Biochemist: The target is L-threonylcarbamoyladenylate synthase from an unclassified Spiroplasma, possibly just one domain: MQILSLEQKNLVIHNLLNEQVGIVPTDTVYGLVGIYASQFIAKRISHLKLRDKNKPLAVIVSDIAMAKDIGVITSQVEQLYESYPQGKITIIVKQKGNTTETIAIRITNYRWLQDIIYQTGPLFATSANVHNENSIITINENKLEVDFIVDGGIIDQKASTVIDATGSEIVIMRS

The starting design is a 78-residue minibinder: QYNDLAILDSALRNFFSRRLAAVRAAEAAGDDDDDARQPRSFLRLGLRMQLRHLAQQRDTDEVRDLRSFIREILRELA

Modelled complex:
């Protein structure tokens, strides 16, 4: 397991493109992440979390254009993203190209992470904690068997608000 | 900025080649599983995103070669 610094963006990008799973700083909590374009990664993240199947993975993107690449983003959903502080909202929409599947999309406002995602594409993401435990605040608290960890110092923000926009009505879900 | 375009280029080519091989292996086995079908969609998405990123880069020989590589895979997935 490698411990990386914020100055090592190139290594983070390289590791993600080699289908590694890592812990990285985000706008809210430390995130357990892996490249979205690999179905192997979704399965590995679920295994590491020993997770309840009721907790879907989010996908973090760098901007609204990338969100539109993976989800059905209506003008109503665009306005919804604009009405919250960026990086503090996750919206569940229909997956683009698949009428029966949904996807939870968060647009990060953290520039370091935006630079990474711009190069790798979307990342699967969930909180970096063992099932039924609090989110970690520093990397020393990590109990997950990941390939790498990026030390972003102390990260202790509230998790994003989750909103379901797949139906005719907007439904606020609690994270 | 990424410090070494040759390293990023190699990582991208290897990633997309592995994903394409996985798609072809699943299709050759006749696998109807949703997981098997989903790899094609994930690969197409990743390739399109890289094309958009490369359109914002300087038009060097390396960028043009990588763009051609990506477009070829997209044509095979069509």
């Amino acid at each position: 397991m490698q411990i990386l610094s914020l100055e090592q963006k190139n290594l983070v990008i390289h590791n993600l493109l080699n289908e590694q799973v890592g812990i990285v700083p985000t706008d809210t909590v430390y995130g357990l992440v892996g490249i979205y374009a690999s179905q192997f990664i979704a399965k590995r993240i679920s295994h590491l979390k020993l997770r309840d199947k009721n907790k879907p993975l989010a996908v973090i993107v760098s901007d609204i254009a990338m969100a539109k690449d993976i989800g059905v983003i209506t003008s109503q959903v665009e306005q919804l993203y604009e009405s919250y502080p960026q990086g503090k909202i996750t919206i569940i929409v229909k997956q683009k190209g698949n009428t029966t599947e949904t996807i939870a999309i968060r647009i990060t406002n953290y520039r370091w992470l935006q630079d990474i995602i711009y190069q790798t594409g979307p990342l699967f993401a969930t909180s970096a904690n063992v099932h039924n435990e609090n989110s970690i605040i520093t990397i020393n608290e990590n109990k997950l068997e990941v390939d790498f960890i990026v030390d972003g110092g102390i990260i202790d923000q509230k998790a994003s608000t989750v909103i379901d926009a797949t139906g005719s009505e907007i439904v606020i879900m609690r994270s | 900025q990424y410090n070494d375009l040759a390293i990023l280029d190699s990582a991208l080519r290897n990633f997309f080649s592995r994903r394409l091989a996985a798609v072809r292996a699943a299709e050759a086995a006749g696998d109807d599983d949703d997981d098997a079908r989903q790899p094609r969609s994930f690969l197409r998405l990743g390739l399109r995103m890289q094309l958009r990123h490369l359109a914002q880069q300087r038009d060097t020989d390396e960028v043009r070669d990588l763009r051609s590589f990506i477009r070829e895979i997209l044509r095979e997935l069509a």

How does it sit?

Structural biologist: The binder's first helix lies against target L17 and E19, while its second runs across Y36, D69 and Y118. Every structure and change in binding here is computed, not measured.

Biochemist: Binder Q50 hydrogen-bonds to the backbone of target Q119, and R52 forms a salt bridge with target D69. How would binding shift with Q50F and R52M?

Structural biologist: It is predicted to weaken. No reliable pose emerges, perhaps because neither hydrophobic replacement can make those polar links.

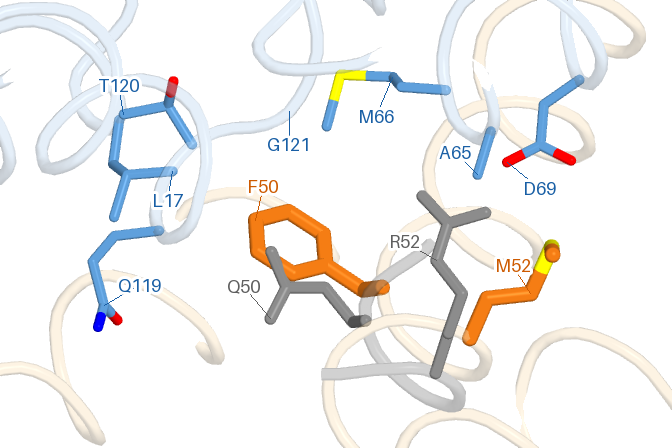
Q50F and R52M near target D69 and Q119, with old side chains gray, new ones orange and target residues blue. The close-ups each come from a single predicted structure, whose polar contacts are dashed; the text goes by what most predictions agree on, which may be fewer bonds.

Biochemist: Binder F15 rests against target L17, E19, I35 and A37, and F42 against Y36 through Q39. Better or worse after F15M and F42W?

Structural biologist: Worse, the prediction says, with the placement uncertain. Flexible methionine or bulky tryptophan may fit these surfaces poorly.

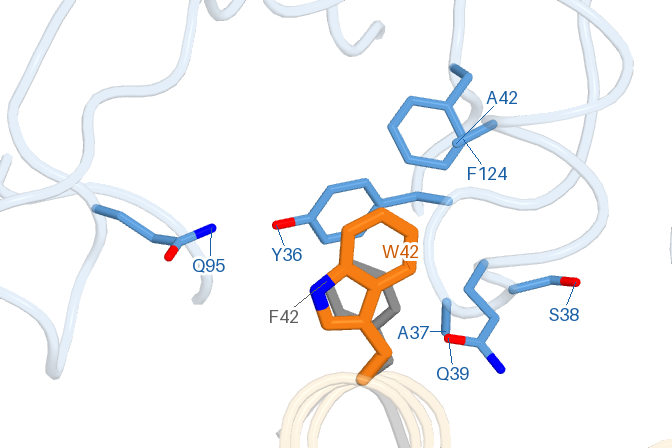
F42W beside target Y36, A37, S38 and Q39.

Biochemist: Binder L8 touches target Q119, while R18 bonds to target E19 and the L17 backbone. Should L8I with R18S leave binding intact?

Structural biologist: Intact, as modelled, though without a gain, so we keep the starting design. I8 adds contact with target I13, and S18 only grazes E19. Either the arginine is dispensable or isoleucine compensates.

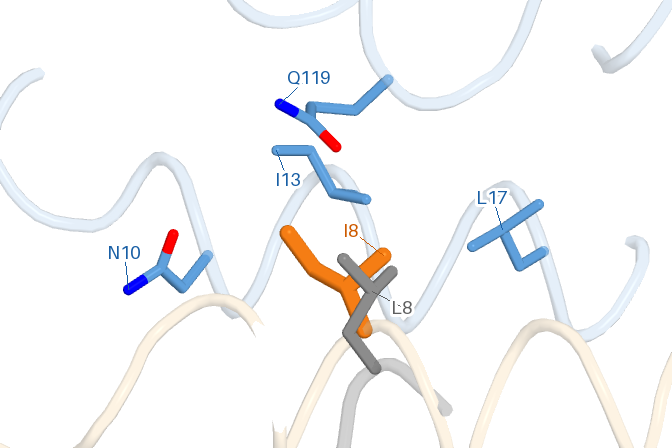
L8I near target I13 and Q119.

Biochemist: I only have budget for improvements. Do I7V, where the binder brushes target H14, and L8F, beside target Q119, qualify?

Structural biologist: They qualify: predicted binding rises, making this the best design so far. V7's backbone hydrogen-bonds to H14, and F8 spans target N10, I13, H14 and Q119. The ring plausibly fills space that leucine left open.

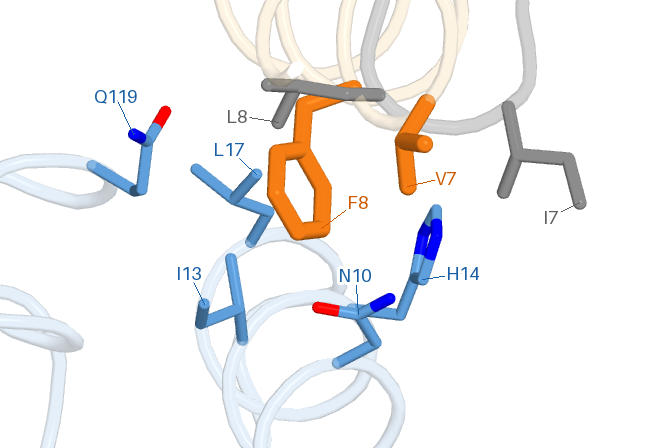
L8F and I7V with target N10, I13, H14 and Q119.

Biochemist: Say we take that ring away with F8L and add R19K, where the binder's arginine pairs with target E19. Gain, loss or no real change?

Structural biologist: A large predicted loss, without a dependable pose. Leucine covers less surface, and lysine may not reproduce arginine's bonding geometry despite keeping its charge.

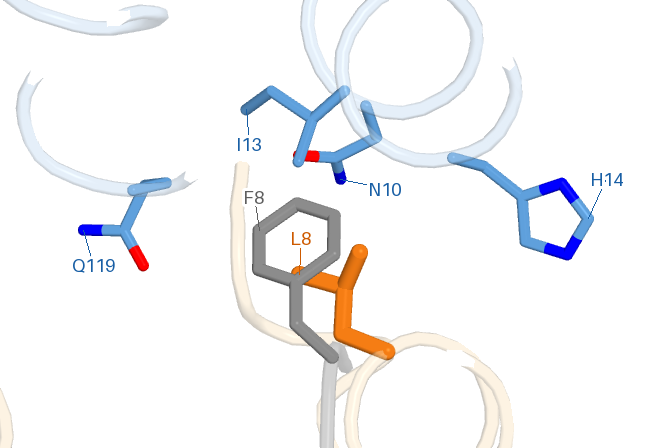
F8L with target N10, I13, H14 and Q119.

Biochemist: Binder R18 still holds target L17 and E19, while R37 has no lasting partner. Is R18T with R37W worth synthesizing?

Structural biologist: No, it is expected to bind far worse, and its position is unresolved. Serine at 18 was tolerated, so I suspect threonine's poor fit in helices or tryptophan's bulk more than the missing salt bridge.

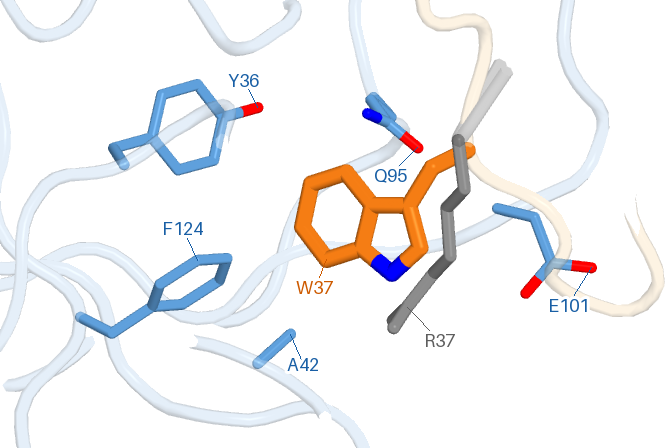
R37W near target Y36, E101 and F124.

Biochemist: Binder F42 now meets target Y36, A37, Q39 and F124, and H53 leans on target Y118. What would F42Q and H53Y do?

Structural biologist: Modelled binding weakens. Q42 hydrogen-bonds to the Q39 backbone, and Y53 moves to target M66. Those contacts apparently don't repay the lost packing.

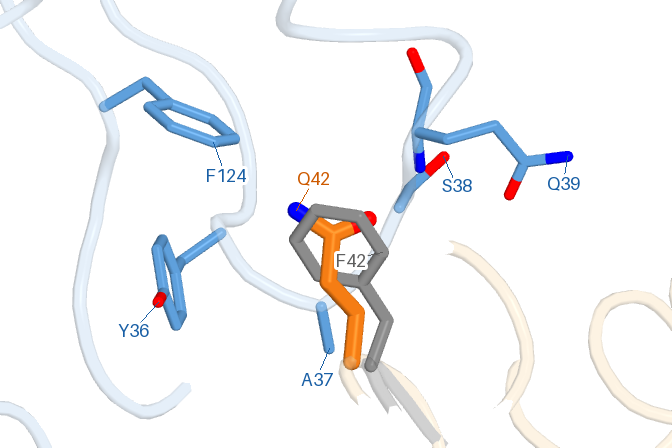
F42Q with target Y36, A37, Q39 and F124.

Biochemist: Take V7A and F8Y by target H14, F42L on the Y36 patch, and Q56S, where the binder skims Y118. Better or worse?

Structural biologist: Better, by prediction, and all four carry forward. Y8 lies against target I13, L17 and Q119 and hydrogen-bonds to the Q119 backbone. L42 retains A37 and Q39, A7 and S56 touch little, and binder R37 now reaches target Y36 and F124. Tyrosine's hydroxyl may help, but no mutation is isolated.

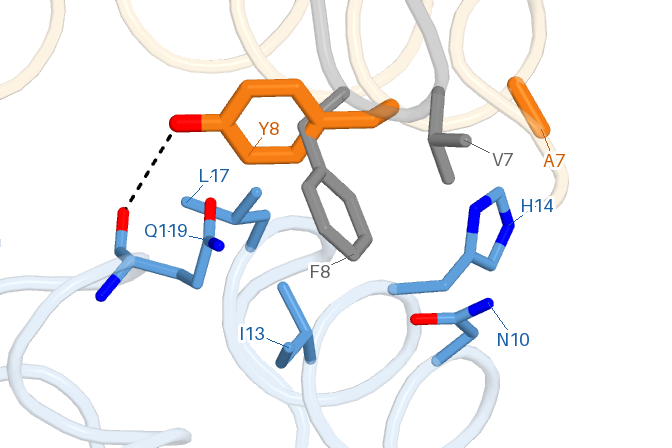
F8Y and V7A with target I13, H14, L17 and Q119.

Biochemist: Binder L12 touches target L17, R19 pairs with E19, R37 bonds to the Y36 and S38 backbone, and M49 covers D69 and P122. Would L12E, R19N, R37K and M49S leave binding intact?

Structural biologist: They are predicted to change it, much for the worse. The pose shifts, E12 and K37 lack stable partners, and Y8 loses much of its hold. N19 and S49 make hydrogen bonds, which seem poor substitutes for a salt bridge and hydrophobic packing.

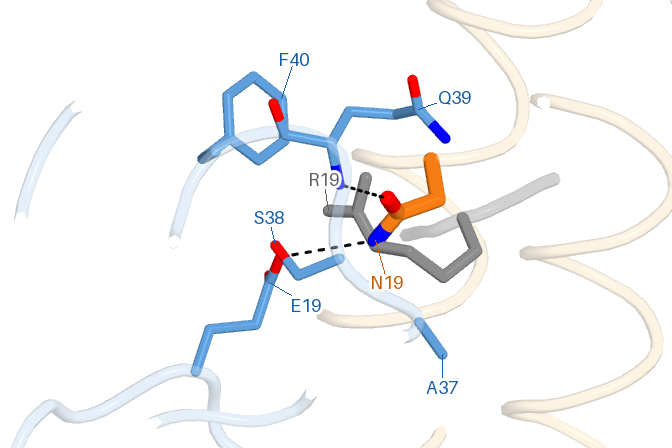
R19N near target E19 and Q39.

Biochemist: Binder L42 meets target A37 and Q39, L45 meets Y36, D69 and I70, and S56 and Q57 are free. Do L42A, L45I, S56K and Q57E earn my budget?

Structural biologist: They don't; computed binding drops sharply. A42 touches Y36 and A37, I45 loses Y36, K56 grazes Y118 and E57 stays free. Reshaping the hydrophobic face may explain why the binder shifts and Y8 loses its hydrogen bond.

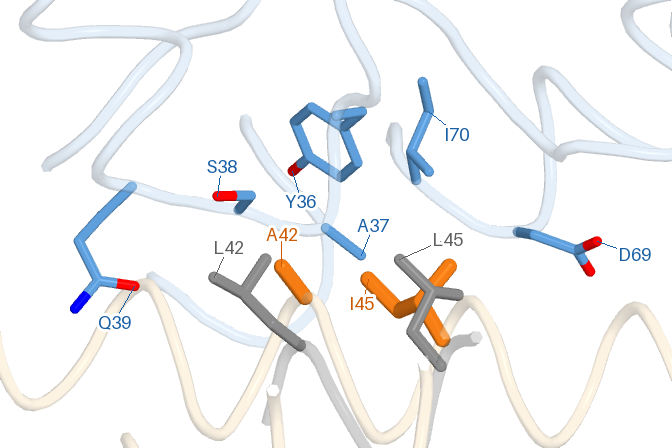
L42A and L45I with target Y36, A37, D69 and I70.

Biochemist: Binder A36 only brushes target Q95, K96 and N98, and R52 pairs with D69. Gain or loss with A36Y and R52N?

Structural biologist: A predicted loss. In a shifted pose, the new tyrosine reaches target A42 and F124, but N52 hardly meets D69. Short, neutral asparagine probably cannot stand in for arginine.

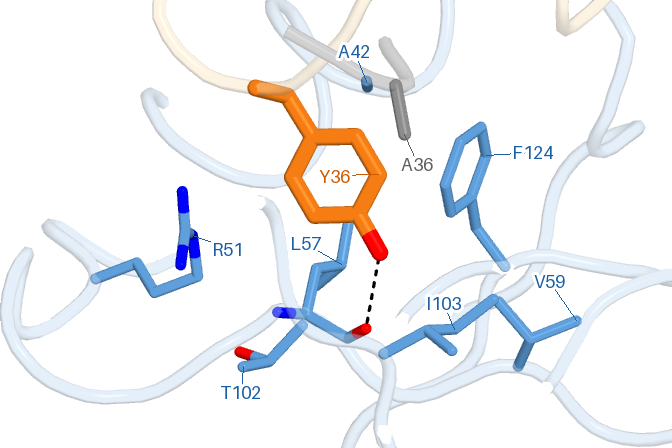
A36Y near target A42 and F124, with the old binder laid onto the new pose.

Biochemist: Binder Q38 has no regular contact, and M49 lies over target D69 and P122. Is Q38K with M49I worth making?

Structural biologist: Yes, it is predicted to bind better, and becomes the best design so far. K38 finds no consistent partner, while I49 adds target M66. The branched side chain may fit that patch more snugly.

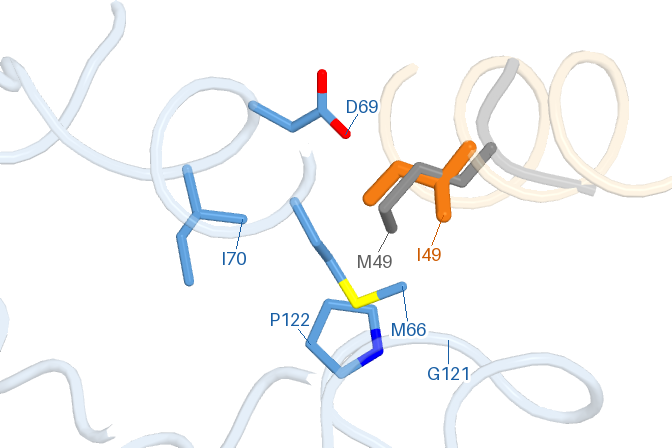
M49I with target M66, D69 and P122.

Biochemist: Binder D4 grazes target N10, Y8 holds L17 and Q119, and R19 and R52 pair with target E19 and D69. How would D4N, Y8N, R19F and R52Y shift binding?

Structural biologist: It is expected to weaken greatly, with no trustworthy pose. Removing the ring and those salt bridges together probably strips anchors from both helices.

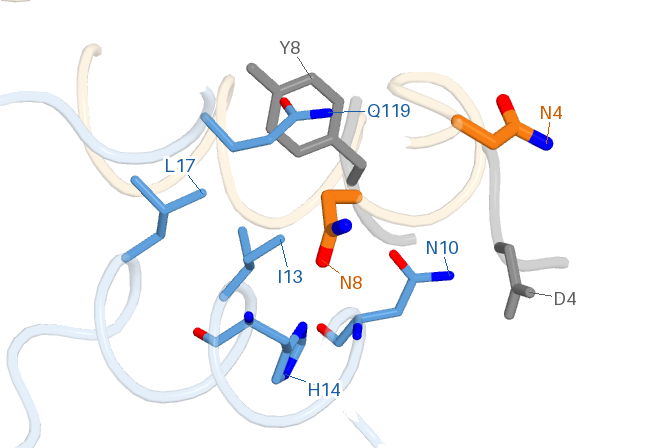
Y8N and D4N near target N10, L17 and Q119.

Biochemist: Binder N3 has no settled contact, and P39 rests on target Q39. Better or worse with N3P and P39N?

Structural biologist: Better in the model, so both stay. P3 remains free and N39 scarcely touches Q39, so their own contacts don't explain it. Binder Y2 gains target Y118, and Y8 trades L17 for a hydrogen bond and packing with N10. Removing a helical proline might help.

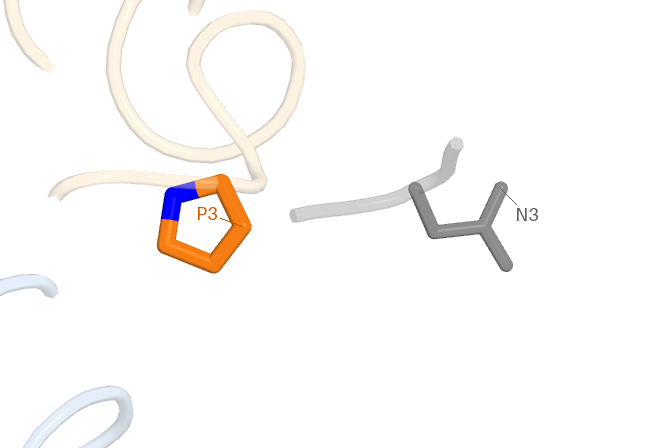
N3P, with the old binder laid onto the new pose and no target residue close enough to draw.

Biochemist: Besides N10, binder Y8 touches target I13 and Q119, while H53 lies against Y118 and bonds to its backbone. Would Y8H and H53W leave binding intact?

Structural biologist: Expect a large change for the worse. H8 keeps I13 and Q119 but loses N10, and W53 contacts Y118 and Q119 without the hydrogen bond. A ring alone seems insufficient at one or both positions.

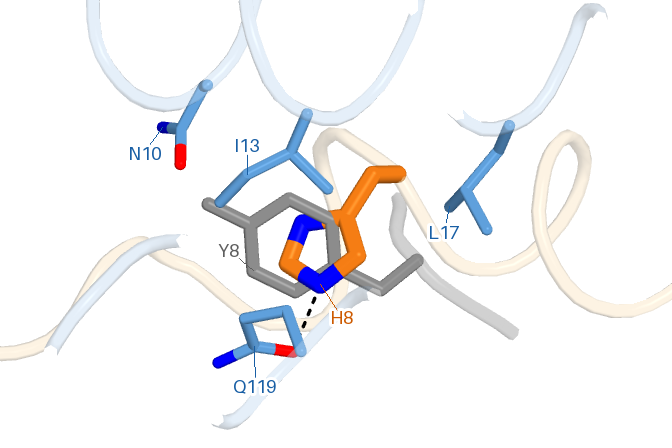
Y8H with target N10, I13 and Q119.

Biochemist: Binder R19 pairs with target E19, and Q50 bonds to the Q119 backbone. Do R19P and Q50R qualify as an improvement?

Structural biologist: They don't; predicted binding falls steeply. R50 keeps the hydrogen bond, but P19 only brushes target F40, and binder R18 releases L17. Proline removes the salt bridge and may distort the helix.

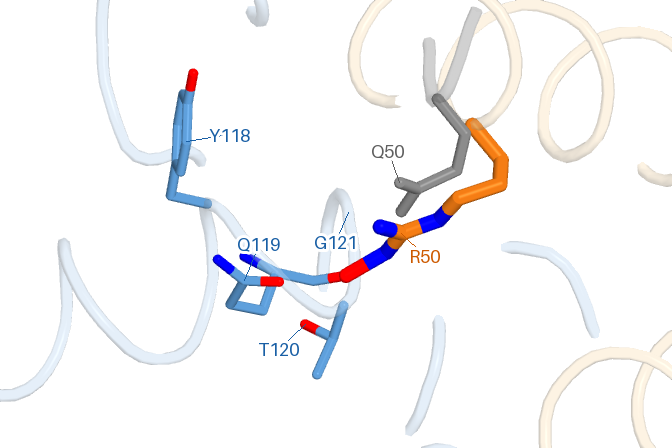
Q50R beside target Y118, Q119 and T120.

Biochemist: Which design comes out best overall?

Structural biologist: The one carrying N3P, I7A, L8Y, Q38K, P39N, F42L, M49I and Q56S, with a confidently modelled interface and far better predicted binding than the start: QYPDLAAYDSALRNFFSRRLAAVRAAEAAGDDDDDARKNRSLLRLGLRIQLRHLASQRDTDEVRDLRSFIREILRELA

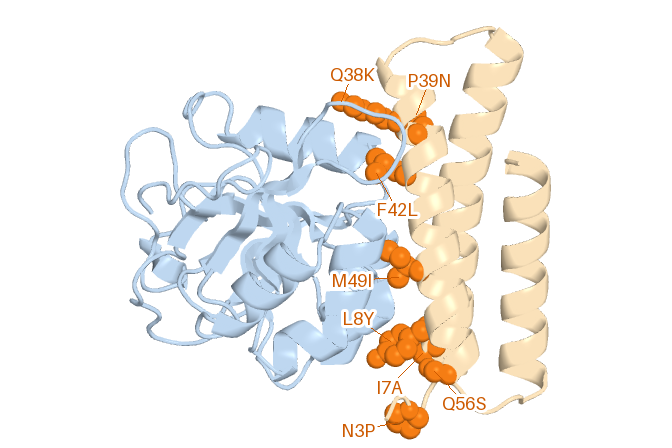
The final complex, target pale blue and binder pale orange, with side chains that differ from the start as orange spheres.

Biochemist: So what does this target want?

Structural biologist: On the binder's first helix, the predictions favor tyrosine at 8, packing and hydrogen-bonding among target N10, I13 and Q119, with hydrophobic L12 and F15 over target L17. On the second, they favor aliphatic L42, L45 and I49 along target Y36, A37, M66, I70 and P122. Around these, binder R19 and R52 pair with target E19 and D69, while Q50 and H53 bond to the backbone of target Q119 and Y118. Binder R18 looks more negotiable.

Mutations always came in groups, so individual credit is uncertain. Still, the predictions argue against dropping tyrosine at 8 for something smaller, putting polar residues on the hydrophobic face, replacing R19 or R52, enlarging H53, or placing proline within a helix.